Interviewer: The binder covers a surface of strands and loops, rich in tryptophan, proline and isoleucine and dotted with basic side chains, on a bacterial YXWGXW repeat-containing protein.

The target, possibly one domain of that protein, is: MKKFIIAAGIAILLSGTSFDCTARTIYVVKRPPAVKVMVKPKRPFARAVWIPGYWAWRSKKFVWVSGFWTKPRPGHIWIPGHWVKKRQGWVWRAGHWKRI

The starting design, a 78-residue minibinder, is: MSKEEMVAEVRRRMEELRQRARELGLEKDVSQPLYAAQVHADQLKDARESAARKIYEIIQDFLAEAENILEEGEAENQ

Predicted starting complex, target first:
Amino acid sequence: MKKFIIAAGIAILLSGTSFDCTARTIYVVKRPPAVKVMVKPKRPFARAVWIPGYWAWRSKKFVWVSGFWTKPRPGHIWIPGHWVKKRQGWVWRAGHWKRI
Amino acid sequence: MSKEEMVAEVRRRMEELRQRARELGLEKDVSQPLYAAQVHADQLKDARESAARKIYEIIQDFLAEAENILEEGEAENQ
């Protein structure tokens, strides 16, 4: 029997403090709607970063959260939030800044 | 790989994934990762060479997520 799961358990020790609720992973059974591809507002300044909109799961329904322009974070790129399909349902992965 | 080649490869791969999604009826399922990839593809065109490879890798991660969705759907339909 391979011990890959044991190694993953050690990694949990690094992440368990930031999101540790009784329902460790929230699965949404309903498939997210298609992304609303909308005309972006005019870029407000030369290096503005676009934060794409997304479907948020709120009160047992999907609600569209509009995109917006924001200031760049030096040395970083914005990673959009997105829904990941799993066998149990859909899981939200929040957007974040990634060092580049 | 040059930035122009990266842009061309991203465009090709995205079109392939969109076509597979249409064939499987999974267009809505892949819409979020493909949209995220498109946002970064727009950034790639304007990026300096020093940032281009990193942006390309991010795009490829989103394209891989879309492909995983399609592969899972193919397995469910088989």

How do they meet?

Designer: The binder's second helix runs past target R31, V35, W50, P52 and P80, while its third covers target I77, I79, H82 and I100. Both the structures and the binding effects are predictions, not measurements, and may be mistaken. Each step mutates the baseline, the best design so far.

Interviewer: What does F62Y do in the third helix?

Designer: It is computed to be strongly favorable and becomes the baseline. The phenylalanine rests against target I79, P80 and H82, whereas the more polar tyrosine only grazes the first two. Binder Q43 gains target I77, and binder A36 leaves target P80. These contacts do not explain so large a gain.

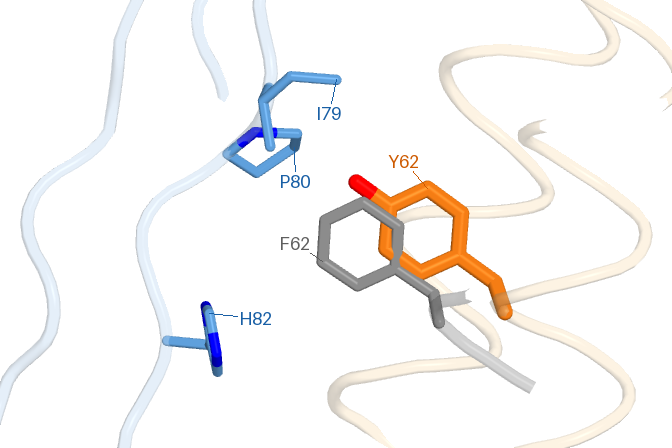
F62Y is shown with the old side chain in gray, the new one in orange, and target I79, P80 and H82 in blue. Dashes in these pictures mark polar contacts in a single prediction; the text counts only contacts that most of the models share.

Interviewer: And Q32E, in the second helix?

Designer: That is computed to be strongly unfavorable, so the baseline stays. Glutamate keeps glutamine's contacts with target V35 and H82 and its hydrogen bond to the target W83 backbone, and adds packing against that tryptophan. Partly burying a charge may be costly here, but the contacts show no clear cause.

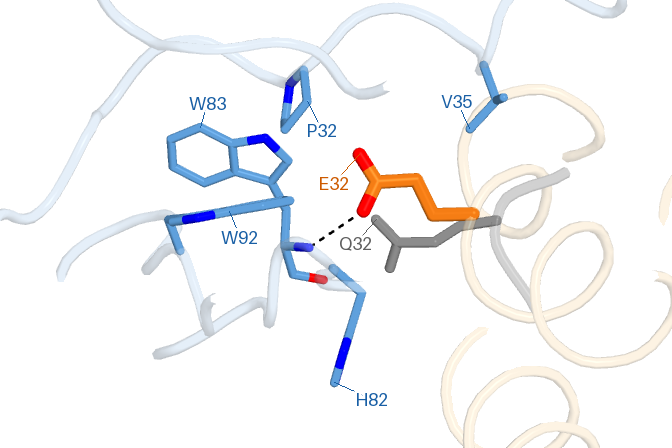
Q32E is shown with target V35, H82 and W83.

Interviewer: What about H40V, further along that helix?

Designer: It is computed to be highly favorable and is carried forward. Histidine touches target I77 and P80 and hydrogen bonds to the target W78 backbone, while valine keeps only P80. Elsewhere, binder D29 gains a salt bridge to target K85, binder A36 meets target H82, and binder V39 meets target P80. A smaller, nonpolar residue may let the helix settle better.

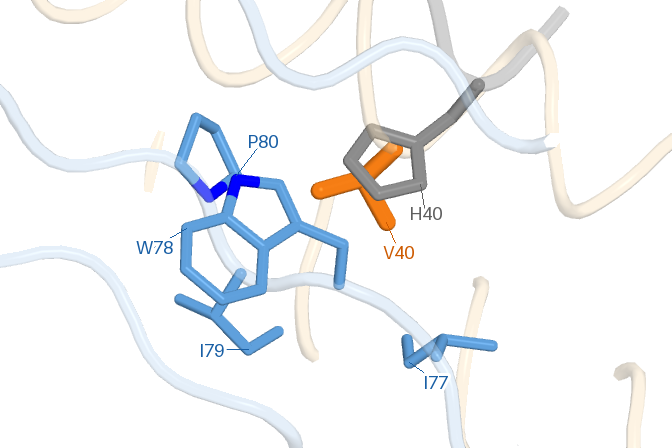
H40V is shown with target I77, W78 and P80.

Interviewer: How does P33A/V40A/E65T fare?

Designer: The combination is computed to be unfavorable and is dropped. Binder position 33 hardly reaches the target either way, alanine at 40 loses target P80, and threonine at 65 touches target H82 without glutamate's hydrogen bond. Binder Q32 also loses its bond to the target W83 backbone. Any of these losses could contribute.

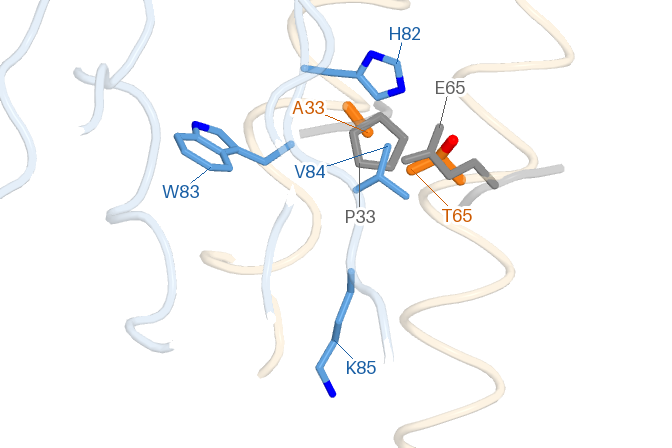
E65T and P33A are shown with target H82, W83 and V84.

Interviewer: What does Q32E do on the present baseline?

Designer: This time it is computed to be neutral, and glutamine stays. Both residues lie against target H82 and W83 and bond to the latter's backbone. Only H40V separates this step from the earlier attempt, so the cost of a mutation can depend on a residue two helical turns away.

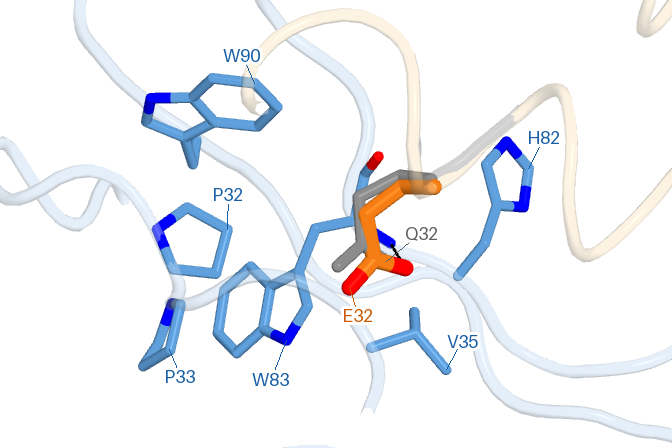
Q32E is shown with target H82, W83 and W90.

Interviewer: What comes of D29F/S31A/Q32M?

Designer: It is computed to be strongly unfavorable and is discarded. Binder D29 forms salt bridges with target R31 and K85 and touches target W90, but phenylalanine finds no lasting partner. Alanine at 31 loses a marginal contact, and methionine at 32 keeps target H82 while losing W83. Binder E65 and I69 lose contacts too, suggesting a wider disturbance that cannot be assigned to one mutation.

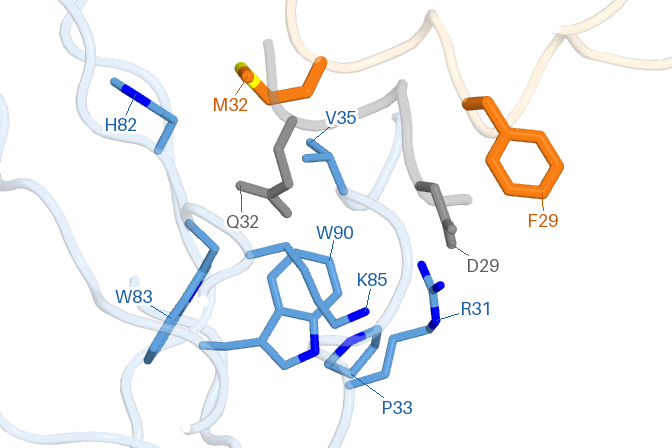
Q32M and D29F are shown with target R31, H82, W83, K85 and W90.

Interviewer: And Y35D/V39Y/A41L?

Designer: This set is computed to be favorable, and all three mutations join the baseline. Tyrosine at 39 keeps valine's contacts with target P52 and P80, adds target W78, and hydrogen bonds to the target W50 backbone. Aspartate at 35 largely gives up the old tyrosine's hold on target V35 and P52, and position 41 stays off the interface. Aromatic rings pack well against prolines, so V39Y plausibly helps, though it is not tested alone.

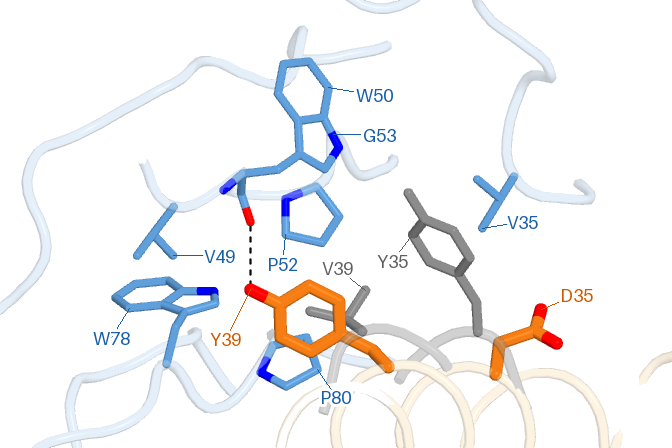
V39Y and Y35D are shown with target V35, W50, P52, W78 and P80.

Interviewer: What happens with Y39R/I55Y/I58V?

Designer: It is computed to be very unfavorable and is not kept. Arginine at 39 retains target P52 but trades W50, W78 and P80 for target V35 and the G53 backbone. In the third helix, tyrosine at 55 keeps target I77 but loses I100, while valine at 58 keeps isoleucine's partners. The changes at 39 and 55 seem the likelier causes.

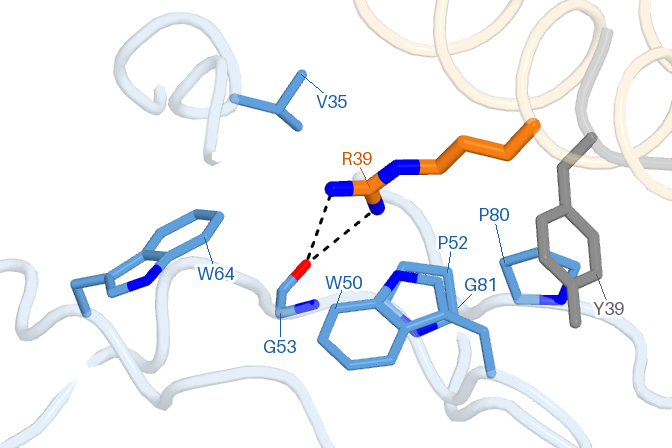
Y39R is shown with target V35, W50, P52, G53 and P80.

Interviewer: Does shortening an acid with E65D matter?

Designer: It is computed to make little difference, so glutamate remains. Aspartate preserves the hydrogen bond to target H82 but loses packing on H82 and V84. Binder Y62 gains a bond to the target P80 backbone, which may compensate.

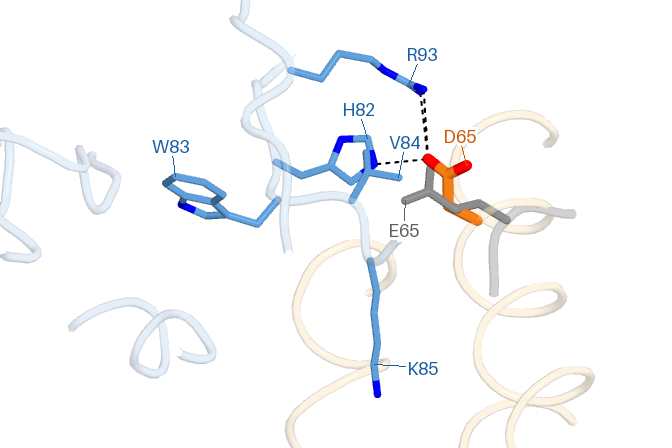
E65D is shown with target H82 and V84.

Interviewer: And I58T?

Designer: That is also computed to be neutral, and isoleucine stays. Its packing against target I79 and K98 gives way to a hydrogen bond from threonine to K98, apparently an even exchange.

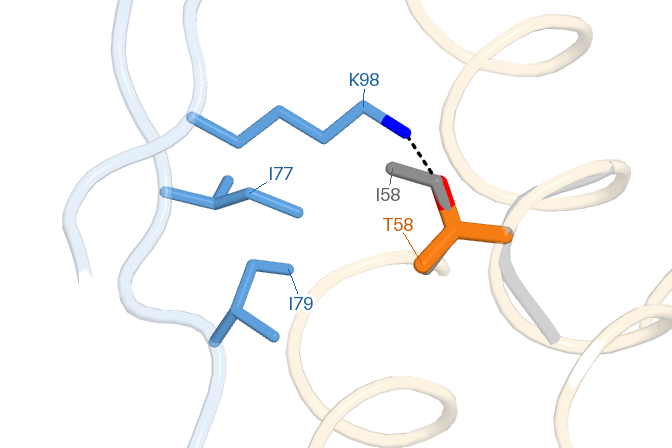
I58T is shown with target I77, I79 and K98.

Interviewer: How about D29F/P33L/K54R?

Designer: Together they are computed to be unfavorable, leaving the baseline intact. Phenylalanine at 29 still lies against target K85 and W90 but cannot form salt bridges. Leucine at 33 makes fuller contact with target H82, while binder E65 loses its hydrogen bond to that histidine. Arginine at 54 keeps target I100 but lacks lysine's bond to the target R99 backbone. These polar losses may outweigh the gains, which include a salt bridge from binder E65 to target R93.

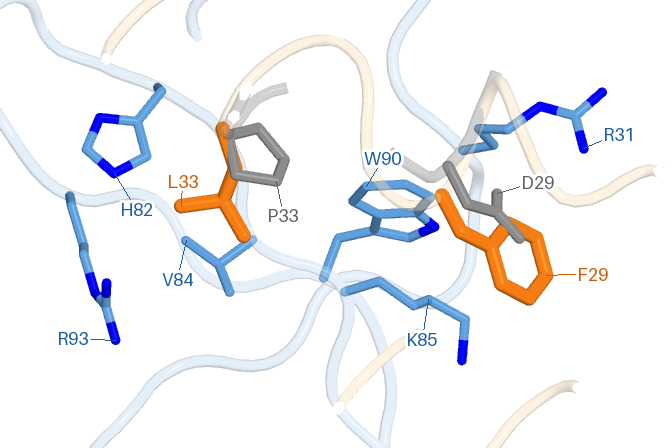
D29F and P33L are shown with target R31, H82, K85 and W90.

Interviewer: What does Q32M do alone?

Designer: It is computed to be neutral and is not adopted. Methionine fits against target P32, W83 and W90 as glutamine does, without the backbone hydrogen bond. On this baseline, that bond appears dispensable.

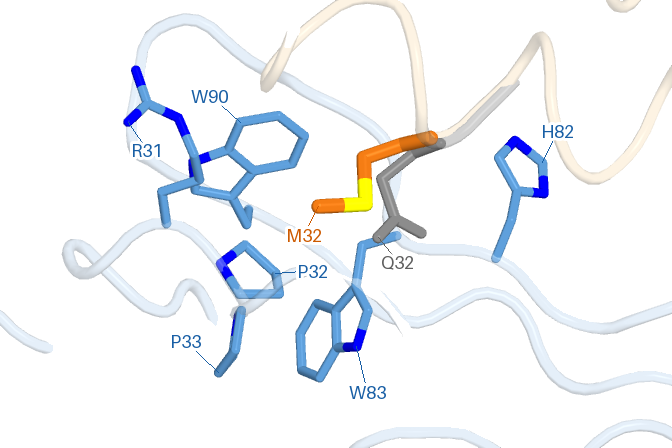
Q32M is shown with target P32, W83 and W90.

Interviewer: What about K28L/A36P/V40A?

Designer: The computed result is about level, so the baseline holds. Leucine at 28 keeps target R31 and adds P33 and A34, and proline at 36 sits more fully on target P80 and H82. Alanine at 40 loses valine's light contacts. Proline can strain a helix, so gains and costs may cancel.

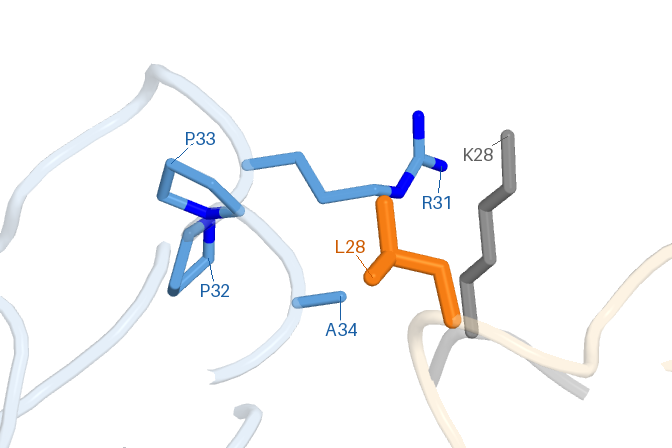
K28L is shown with target R31, P33 and A34.

Interviewer: And K54L?

Designer: It is computed to be neutral, and lysine is retained. Leucine still touches target I100 but cannot bond to the target R99 backbone, suggesting that this bond adds little.

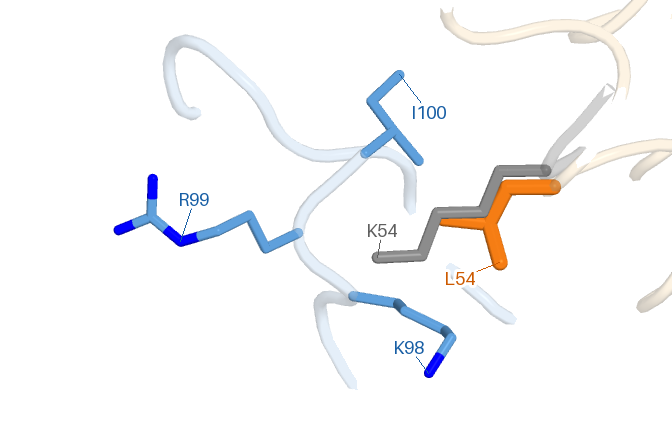
K54L is shown with target K98, R99 and I100.

Interviewer: What follows from reversing a charge with K28E?

Designer: No real change is computed, so it is set aside. Glutamate keeps lysine's contact with target R31 and adds a salt bridge to it. Competition from water may leave that pairing with little net value.

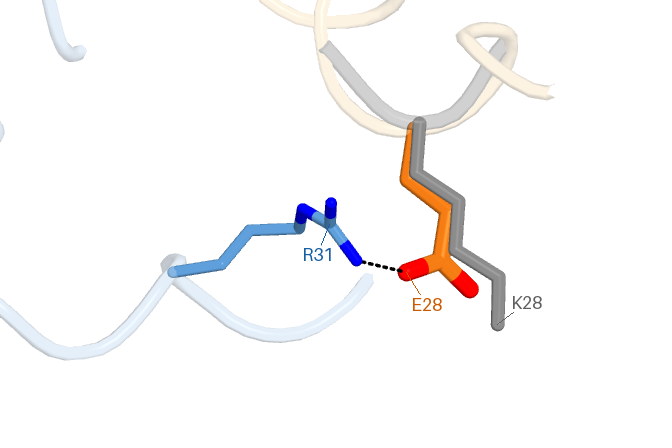
K28E is shown with target R31.

Interviewer: How does K28V/Y39V/I55Y turn out?

Designer: This step is computed to be unfavorable and is dropped. Valine at 28 shifts from target R31 to A34. Valine at 39 keeps target P52 and P80 but loses W78 and the W50 backbone bond. Tyrosine at 55 keeps isoleucine's partners, although binder A51 loses target I100. This fits a useful role for binder Y39, but both steps that remove it also carry I55Y, so their effects cannot be separated.

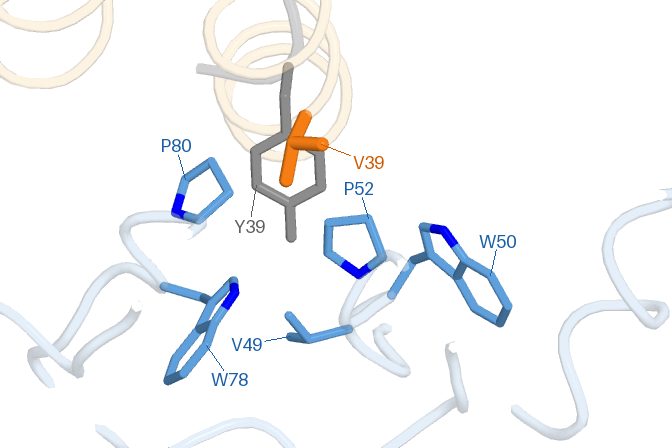
Y39V is shown with target W50, P52, W78 and P80.

Interviewer: What about D29E?

Designer: It is computed to be neutral, and aspartate stays. The longer acid keeps the salt bridge to target R31 and still touches target K85 and W90, but no longer pairs its charge with K85.

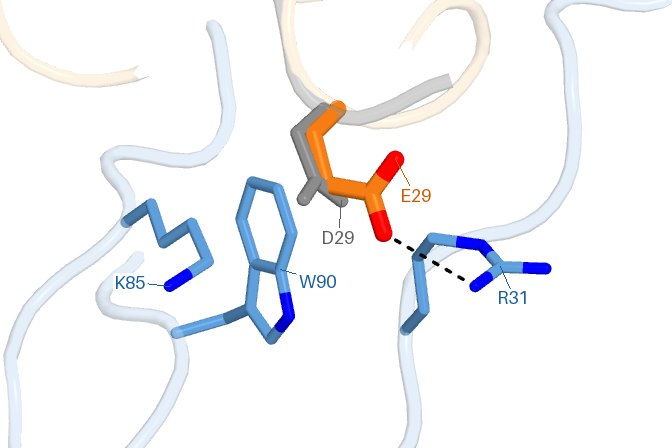
D29E is shown with target R31, K85 and W90.

Interviewer: And D29T?

Designer: That too is computed to be neutral and is not kept. Threonine loses both salt bridges while staying against target K85 and W90. Lost charge alone therefore seems unlikely to explain the setbacks involving D29F, where bulk or the accompanying mutations may matter more.

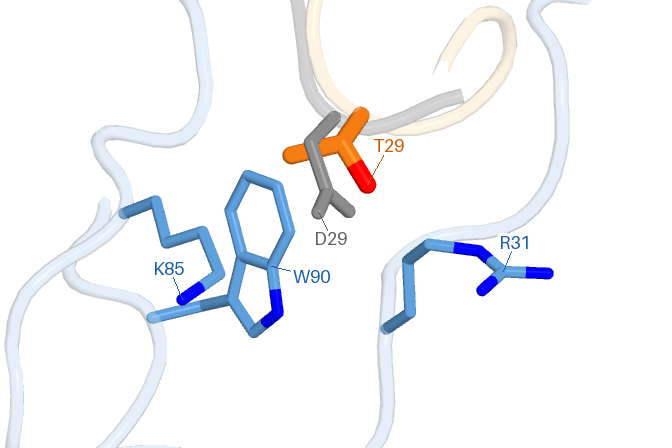
D29T is shown with target R31, K85 and W90.

Interviewer: Which design comes out best overall?

Designer: The one carrying Y35D/V39Y/H40V/A41L/F62Y. It is computed to be far more favorable than the start, and its interface is predicted with confidence.

Its sequence is: MSKEEMVAEVRRRMEELRQRARELGLEKDVSQPLDAAQYVLDQLKDARESAARKIYEIIQDYLAEAENILEEGEAENQ

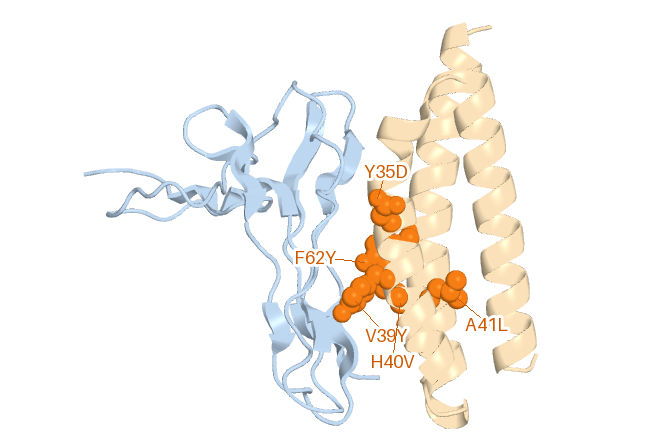
The final complex is shown with the target in pale blue, the binder in pale orange, and side chains that differ from the start as orange spheres.

Interviewer: So what does this target want from a binder?

Designer: The predictions most clearly favor tyrosine over phenylalanine at binder position 62 and compact valine over histidine at 40, both near target P80. With less certainty, they favor tyrosine at 39, lying against target P52, W78 and P80 and bonding to the W50 backbone.

Around these, glutamine or methionine at binder 32 covers target W83 and W90, and an acid or threonine at binder 29 meets target K85 and W90. In the third helix, isoleucine at 55 covers target I77 and I100, isoleucine or threonine at 58 meets target K98, and either acid at 65 bonds to target H82. Binder positions 28 and 54 tolerate change, and adding a salt bridge need not improve predicted binding.

The predictions disfavor the combinations that put phenylalanine at 29, replace tyrosine at 39 while enlarging 55, or shrink 33, 40 and 65 together. Glutamate at 32 is neutral at best, and strongly disfavored while the binder still has histidine at 40.